How can a small helical protein grip a surface that mixes greasy and aromatic side chains with charged and hydrogen-bonding ones? It must cover the first kind without crowding them and find partners for the second. Here a 69-residue minibinder faces that problem on a YdhG-like domain-containing protein from Mucilaginibacter.

Target sequence: MRTPKNVEEYYSWFPQEAQDAMDDVKRTIYEVMPDAEESISYAIPTYKYKGLLAHFAAYEKHIGLYPGSEAIVVFAEDIAANKFKSAKGSIQFPLNKPMPLDLVRKIVEYRLQENLKAPKKSK

Starting binder: SNFSFEEYMLSAKIELELIIDRRNDKEAKFKVKQYKKIVKKEKLKGEEEELKKQLEEFLDKLERKLNQQ

The predicted pose of the binder on its target:
């Protein structure tokens, strides 16, 4: 159970194919919000701007995206149409396919807009 | 769905973080209790058993923090 010091160290633990896929996702996050803050949380790459934009992680055969459960619900049809596997708070992007950068962009844009709103009140 | 326990653990931690960021402590307390029940029933092997223990400790610590408020 390793916690990397930063995203550069995290990348070094994985093959080049996974590093390239993570870079595609990271680049897309920065295209949506150039001022996104990069860090390590829960031992994985984490991107925030006034709240969470996304976490991502590399696995043997896929990249996992963690944008929060509301984003998964909002984009459920897009996720299903592309035949990606998803769970309550995560989506799997197979490494043997191109990263779905248009979908990633939409998800991160959704998170950014949610972060720019006033905090939601509990009822 | 064929998700690893690590992926489940990350999803749970991130969900709780978002709930707490929105200052919905009542929902966070409820979800922590739900996660504790689910995780306790999981039977895992090897490295995933250690991840289960880590998640249980995270949930216990978070519950104590939420109850102090």
């Amino acid at each position: 159970m390793r916690t990397p010091k930063n995203v550069e160290e995290y990348y070094s633990w994985f093959p080049q194919e996974a590093q390239d896929a993570m870079d595609d996702v990271k680049r897309t996050i920065y295209e949506v919000m150039p001022d996104a803050e990069e860090s390590i949380s829960y031992a994985i790459p984490t991107y925030k701007y006034k709240g969470l934009l996304a976490h991502f992680a590399a696995y043997e055969k896929h990249i996992g995206l963690y944008p929060g459960s509301e984003a998964i619900v909002v984009f459920a049809e897009d996720i299903a149409a592309n035949k990606f596997k998803s769970a309550k708070g995560s989506i799997q992007f197979p490494l043997n396919k191109p990263m779905p950068l248009d979908l990633v962009r939409k998800i991160v844009e959704y998170r950014l807009q949610e972060n720019l709103k006033a905090p939601k009140k509990s009822k | 769905s064929n998700f690893s326990f690590e992926e489940y653990m990350l999803s749970a931690k991130i969900e709780l973080e978002l709930i707490i960021d929105r200052r919905n402590d009542k929902e966070a307390k409820f979800k922590v209790k739900q996660y504790k029940k689910i995780v306790k029933k999981e039977k895992l092997k090897g490295e995933e058993e250690e991840l289960k223990k880590q998640l249980e400790e995270f949930l216990d610590k978070l519950e104590r923090k939420l109850n102090q408020q």

Every structure and binding verdict here comes from computation rather than experiment. Each mutant is built on the baseline, the best design so far. Mutated residues belong to the binder, and the partners they touch belong to the target.

Q: In the binder's first helix, Leu10 packs against Ile44 and Tyr66, and Arg22 forms a salt bridge with Glu70. What consequence does Leu10Arg/Arg22Gln have for predicted binding?

A: It becomes weaker. Arg10 keeps the packing and adds hydrogen bonds to Tyr59 and the Tyr42 backbone, but Gln22 only grazes Glu70. The lost bridge, or a charge beside greasy residues, may outweigh the gains.

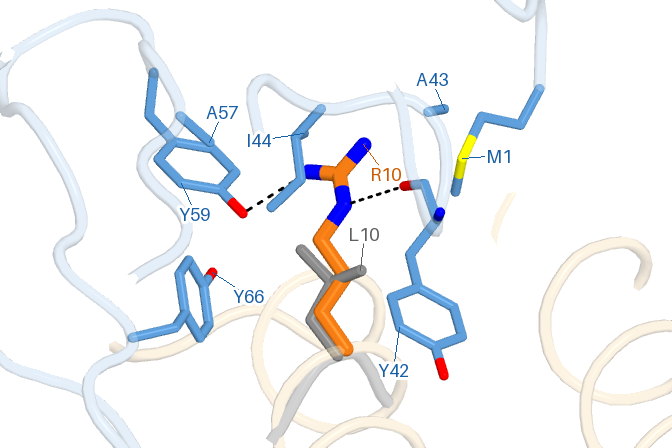
Leu10Arg near Tyr42, Ile44, Tyr59 and Tyr66, with the old side chain gray, the new one orange and target residues blue. Only one of the repeated predictions is pictured each time, with dashes for its possible hydrogen bonds; a bond that most other predictions lack is treated as absent in the text.

Q: Further along that helix, Ile14 rests on Tyr42, His55 and Tyr66, and Leu18 on Leu52. Would Ile14Phe/Leu18Met be expected to bind less well than the baseline?

A: Yes, much weaker binding is predicted. Phe14 additionally reaches Ile44, and Met18 reaches Gly68, but extra contact need not mean better fit. The ring may be too bulky.

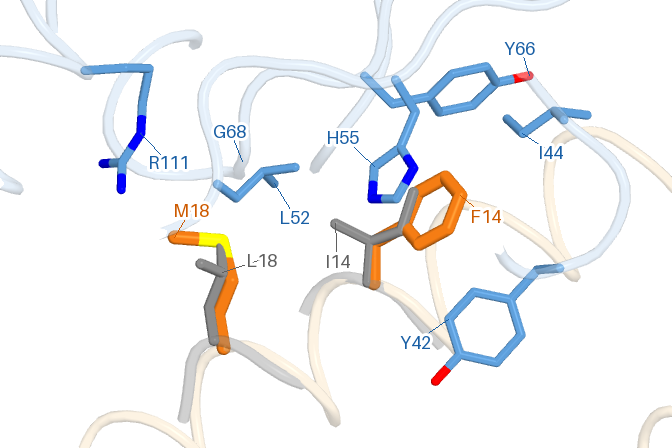
Ile14Phe/Leu18Met with Tyr42, Leu52, His55 and Tyr66.

Q: Ser11 lies against Gly89, one turn from Ile14 and its aromatic partners. Judge Ser11Thr/Ile14Phe: does predicted binding drop?

A: Yes, steeply. Thr11 stays on Gly89, and Phe14 again adds Ile44. Phenylalanine is common to both setbacks, making it the likely cause.

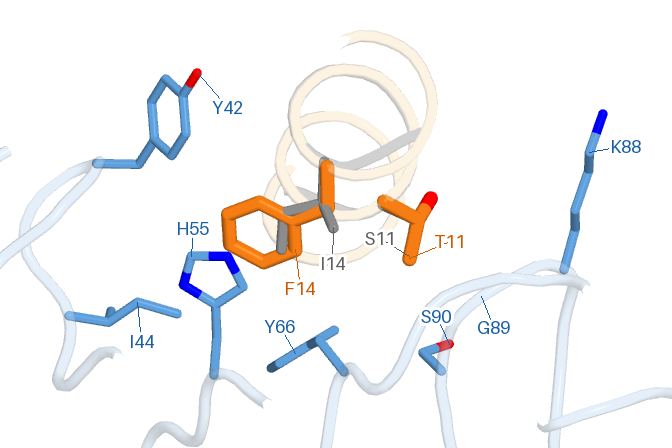
Ser11Thr/Ile14Phe with Tyr42, His55, Tyr66 and Gly89.

Q: Consider again Ile14, among the aromatic rings, and Leu18, on Leu52. Which better describes Ile14Val/Leu18Val: a stronger predicted binder than the baseline, or a weaker one?

A: A stronger one, and it becomes the baseline. Val14 keeps all three partners, Val18 adds Arg111, and the binder's Glu15 and Glu17 now pack against Ser69 and Leu52, respectively. Smaller side chains may let the helix settle more snugly.

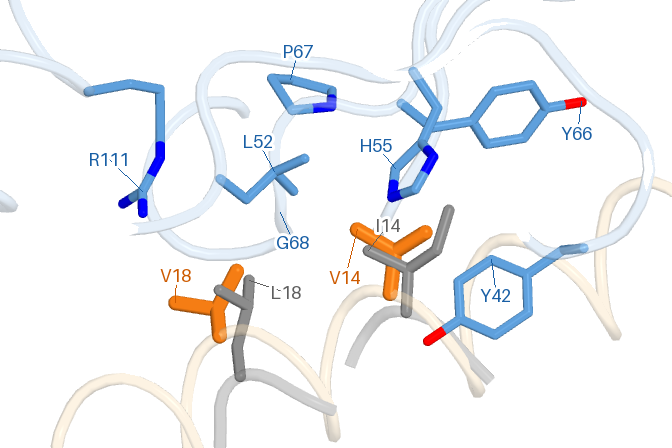
Ile14Val/Leu18Val with Tyr42, Leu52, His55, Tyr66 and Arg111.

Q: Glu15 touches Ser69. Glu17 hydrogen-bonds to Tyr42 and His55, bridges to Lys48 and packs on Leu52. How does Glu15Phe/Glu17Ala alter the modelled interaction?

A: It is greatly diminished, and no reliable bound arrangement emerges. Alanine cannot make Glu17's polar bonds, a plausible cause, though Phe15 may contribute.

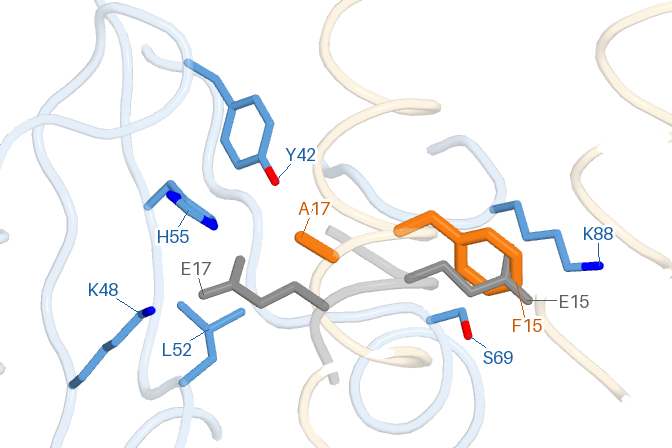
Glu15Phe/Glu17Ala with Tyr42, Lys48, His55 and Ser69.

Q: Glu6, early in the first helix, brushes Tyr59, while Glu15 sits on Ser69. Is predicted binding preserved in Glu6Val/Glu15Gln?

A: No, it is reduced. Val6 packs on Met1 and Gln15 hydrogen-bonds to Ser69, but the binder's Asn2 loses its backbone bond to Gln92 and its Leu10 leaves Tyr42. Removing negative charge near the target's Lys88 may also cost something.

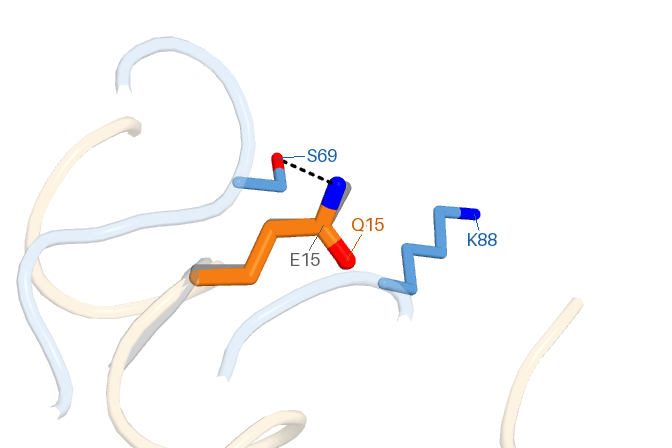
Glu15Gln with Ser69 and Lys88.

Q: Glu17 holds Tyr42, Lys48 and His55, whereas Arg23, in a loop, hardly meets Pro119. What does Glu17Tyr/Arg23Tyr do to predicted binding?

A: It becomes far weaker, with no dependable docking position. Tyrosine is bulky and cannot form the Lys48 salt bridge, so position 17 is the likelier source.

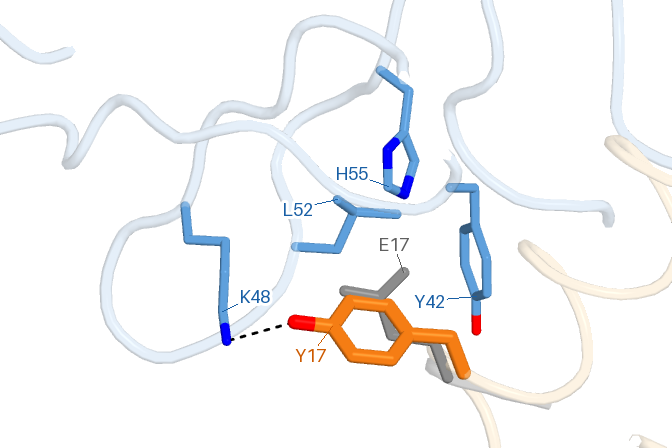
Glu17Tyr with Tyr42, Lys48, Leu52 and His55.

Q: Glu7, in the first helix, packs on Tyr59 and hydrogen-bonds to His62 and Gln92. Leu10 covers Tyr42, Ile44 and Tyr66. Would Glu7Lys/Leu10Glu be expected to bind less well?

A: Yes, predicted binding is far weaker, and the binder cannot be placed with confidence. Lysine cannot accept hydrogen bonds as glutamate does, and Glu10 would bring charge to a greasy patch. Either could explain it.

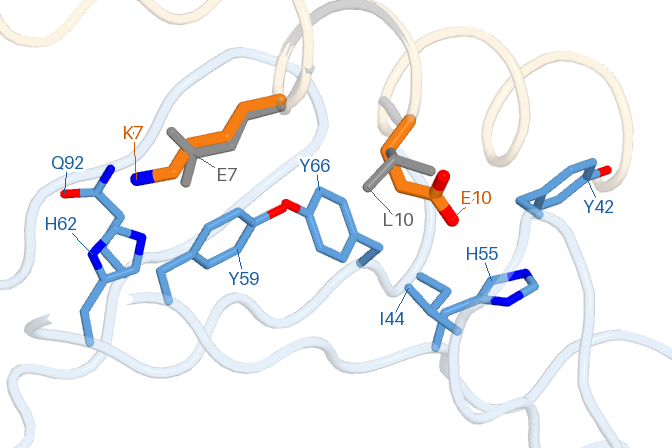
Glu7Lys/Leu10Glu laid onto the baseline's pose, with Ile44, His62, Tyr66 and Gln92.

Q: Glu15 contacts Ser69, and Asp21, late in the first helix, hydrogen-bonds to the Leu52 backbone. Judge Glu15Val/Asp21Asn: does computed binding drop?

A: Yes, it drops. Val15 retains Ser69, but Asn21 merely skims Gly51 and Lys121, and the binder's Arg22 loses a salt bridge to Glu114. That end of the helix probably loosens.

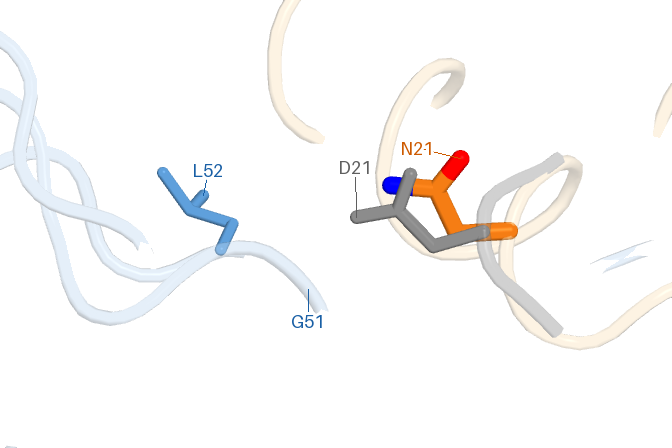
Asp21Asn with Gly51 and Leu52.

Q: Asn2, in the opening loop, bonds through its backbone to Gln92, and Glu17 pairs with Lys48 amid its hydrogen bonds. Is Asn2Lys/Glu17Arg a stronger predicted binder or a weaker one?

A: A much weaker one. Lys2 scarcely touches Gln92, and Arg17 keeps only a faint contact with Tyr42. Like alanine and tyrosine, arginine lacks the negative charge that Lys48 appears to favor.

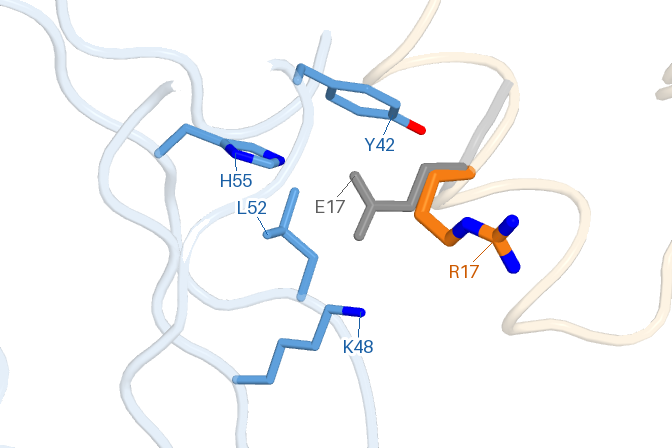
Glu17Arg with Tyr42, Lys48, Leu52 and His55.

Q: Glu6 grazes Tyr59, while Glu7 bonds to both His62 and Gln92. How does Glu6Arg/Glu7Gln alter the modelled interaction?

A: It is sharply diminished. Arg6 only brushes Met1, and Gln7 keeps Tyr59 and His62 but loses the Gln92 bond. An amide may be a poor substitute for the carboxylate, though the charge reversal at position 6 could also matter.

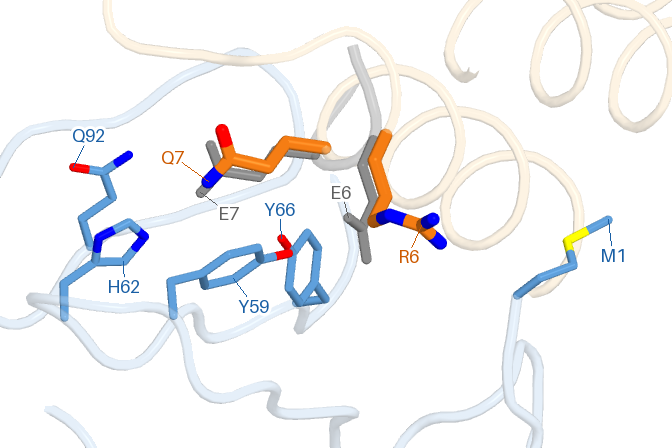
Glu6Arg/Glu7Gln with Met1, Tyr59, His62 and Gln92.

Q: Glu6 has just its light touch on Tyr59, and the terminal Gln69 has no lasting partner. Is predicted binding preserved in Glu6Asn/Gln69Phe?

A: No, it is greatly reduced. Neither position changes partners, so their contacts do not explain this. Elsewhere, the binder's Asn2 and Asp21 lose their hydrogen bonds while its Ser11 gains one to Ser90.

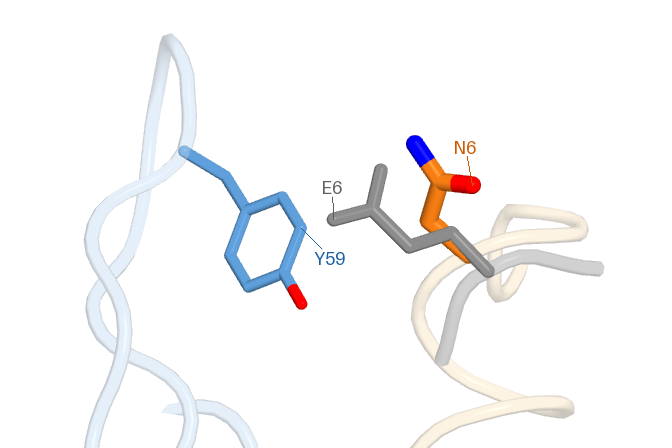
Glu6Asn with Tyr59.

Q: Asp21 bonds to the Leu52 backbone, and Gln54, in the third helix, barely reaches Met1. What consequence does Asp21Glu/Gln54Glu have for predicted binding?

A: It becomes stronger, and this mutant is the new baseline. Glu21 keeps the backbone bond, packs on Gly51 and Leu52, and bridges to Arg111, probably thanks to its extra methylene. Glu54 hydrogen-bonds to the Met1 backbone. The binder's Met9 and Leu10 also meet Met1, and its Glu6 bonds to Tyr59. Either mutation could be responsible.

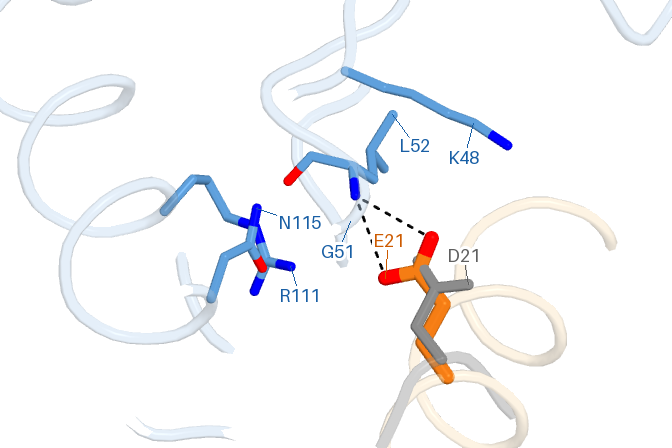
Asp21Glu with Gly51, Leu52 and Arg111.

Q: Glu7 still engages Tyr59, His62 and Gln92, and Phe58, in the third helix, rests on Tyr42. Would Glu7Leu/Phe58Tyr be expected to bind less well?

A: Yes, much weaker binding is predicted, with no trustworthy model of the complex. Leucine offers His62 and Gln92 no hydrogen bonds, which probably matters more than the added hydroxyl.

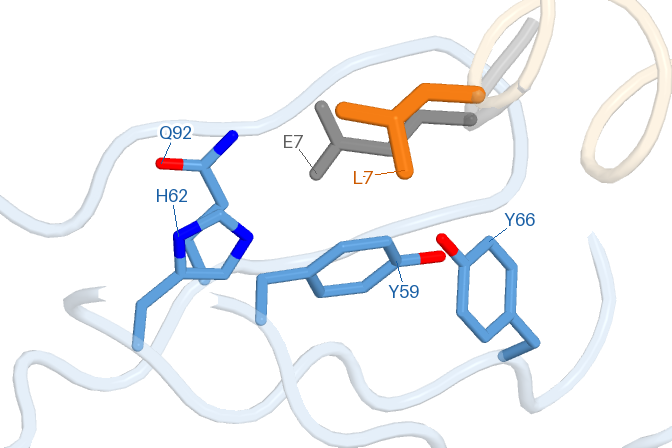
Glu7Leu with Tyr59, His62, Tyr66 and Gln92.

Q: Glu7 has its pair of hydrogen bonds, while Arg23 skims Pro119 and Ser122. Judge Glu7Gln/Arg23Val: does predicted binding drop?

A: Yes, a long way. Val23 packs on Lys120, but Gln7 again loses the Gln92 bond. Seeing this with two different companion mutations suggests that position 7 needs its carboxylate.

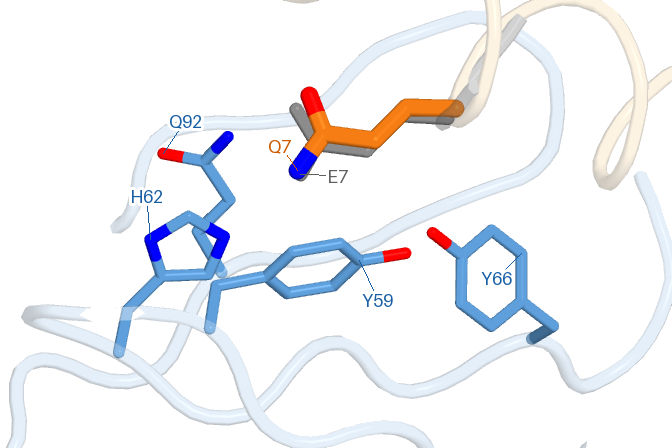
Glu7Gln with Tyr59, His62, Tyr66 and Gln92.

Q: Phe3, in the opening loop, lies on Lys85, Ser86, Ala87 and Gln92, and Leu10 on Met1, Ile44 and Tyr66. Is Phe3Trp/Leu10Ile a stronger predicted binder or a weaker one?

A: A weaker one. Trp3 adds Ser90, but Ile10 loses Met1, and the binder's Val14 and Val18 part from Tyr66 and Arg111, respectively. The larger ring or the altered branching may shift the helix.

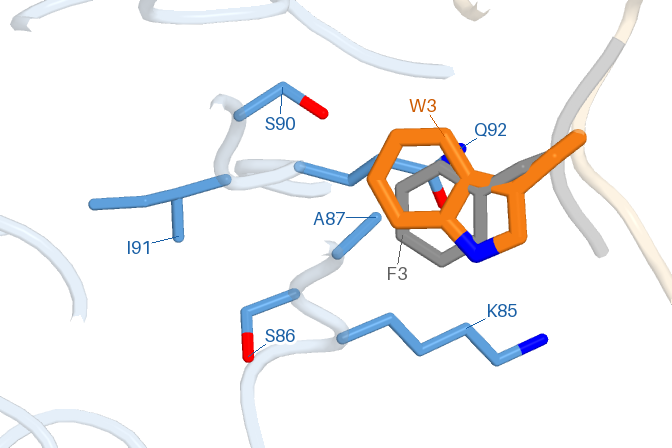
Phe3Trp with Lys85, Ser86, Ala87, Ser90 and Gln92.

Q: Asn2 now only brushes Lys85 and Gln92, and Glu7 remains bonded to His62 and Gln92. How does Asn2Leu/Glu7Ile alter the modelled interaction?

A: It is strongly diminished. Leu2 finds no stable partner, and Ile7 makes only glancing contacts. Losing the carboxylate is again the likely reason.

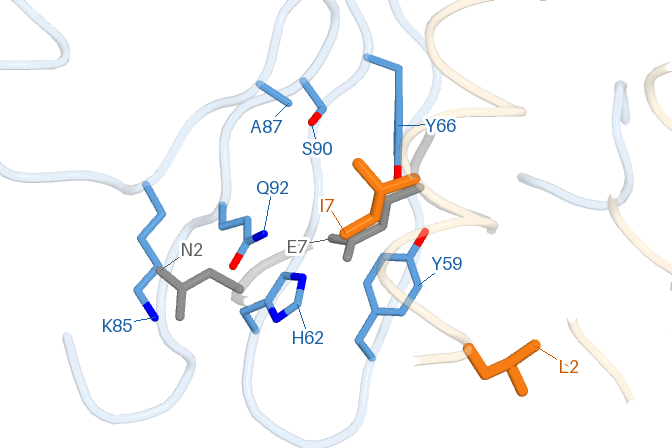
Asn2Leu/Glu7Ile with Tyr59, His62, Lys85 and Gln92.

The best design carries Ile14Val/Leu18Val/Asp21Glu/Gln54Glu. It has a confidently modelled interface and is predicted to bind far better than the starting binder.

Final binder: SNFSFEEYMLSAKVELEVIIERRNDKEAKFKVKQYKKIVKKEKLKGEEEELKKELEEFLDKLERKLNQQ

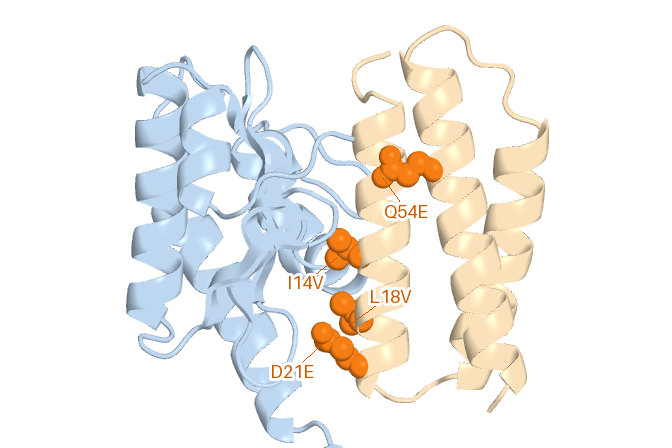
The final complex, with the target pale blue, the binder pale orange and side chains that differ from the start as orange spheres.

The predictions favor a binder whose first helix carries the interface, anchored by two glutamates: Glu7 for the target's His62 and Gln92, and Glu17 for its Tyr42, Lys48 and His55. Every mutant replacing either fares far worse. Nonpolar side chains of modest size suit the core, with Leu10 on the target's Ile44 and Tyr66, Val14 among its aromatic rings, and Val18 on its Leu52.

At the edges, the models favor Phe3 on the target's Lys85 loop, Glu21 reaching its Arg111, and Glu54 at its Met1, with the binder's Glu6 and Glu15 retained. They argue against an aromatic ring at position 14, charge at position 10, and loss of the anchoring acids, even to glutamine at position 7. Because the mutations come in pairs, each single-position preference remains an inference.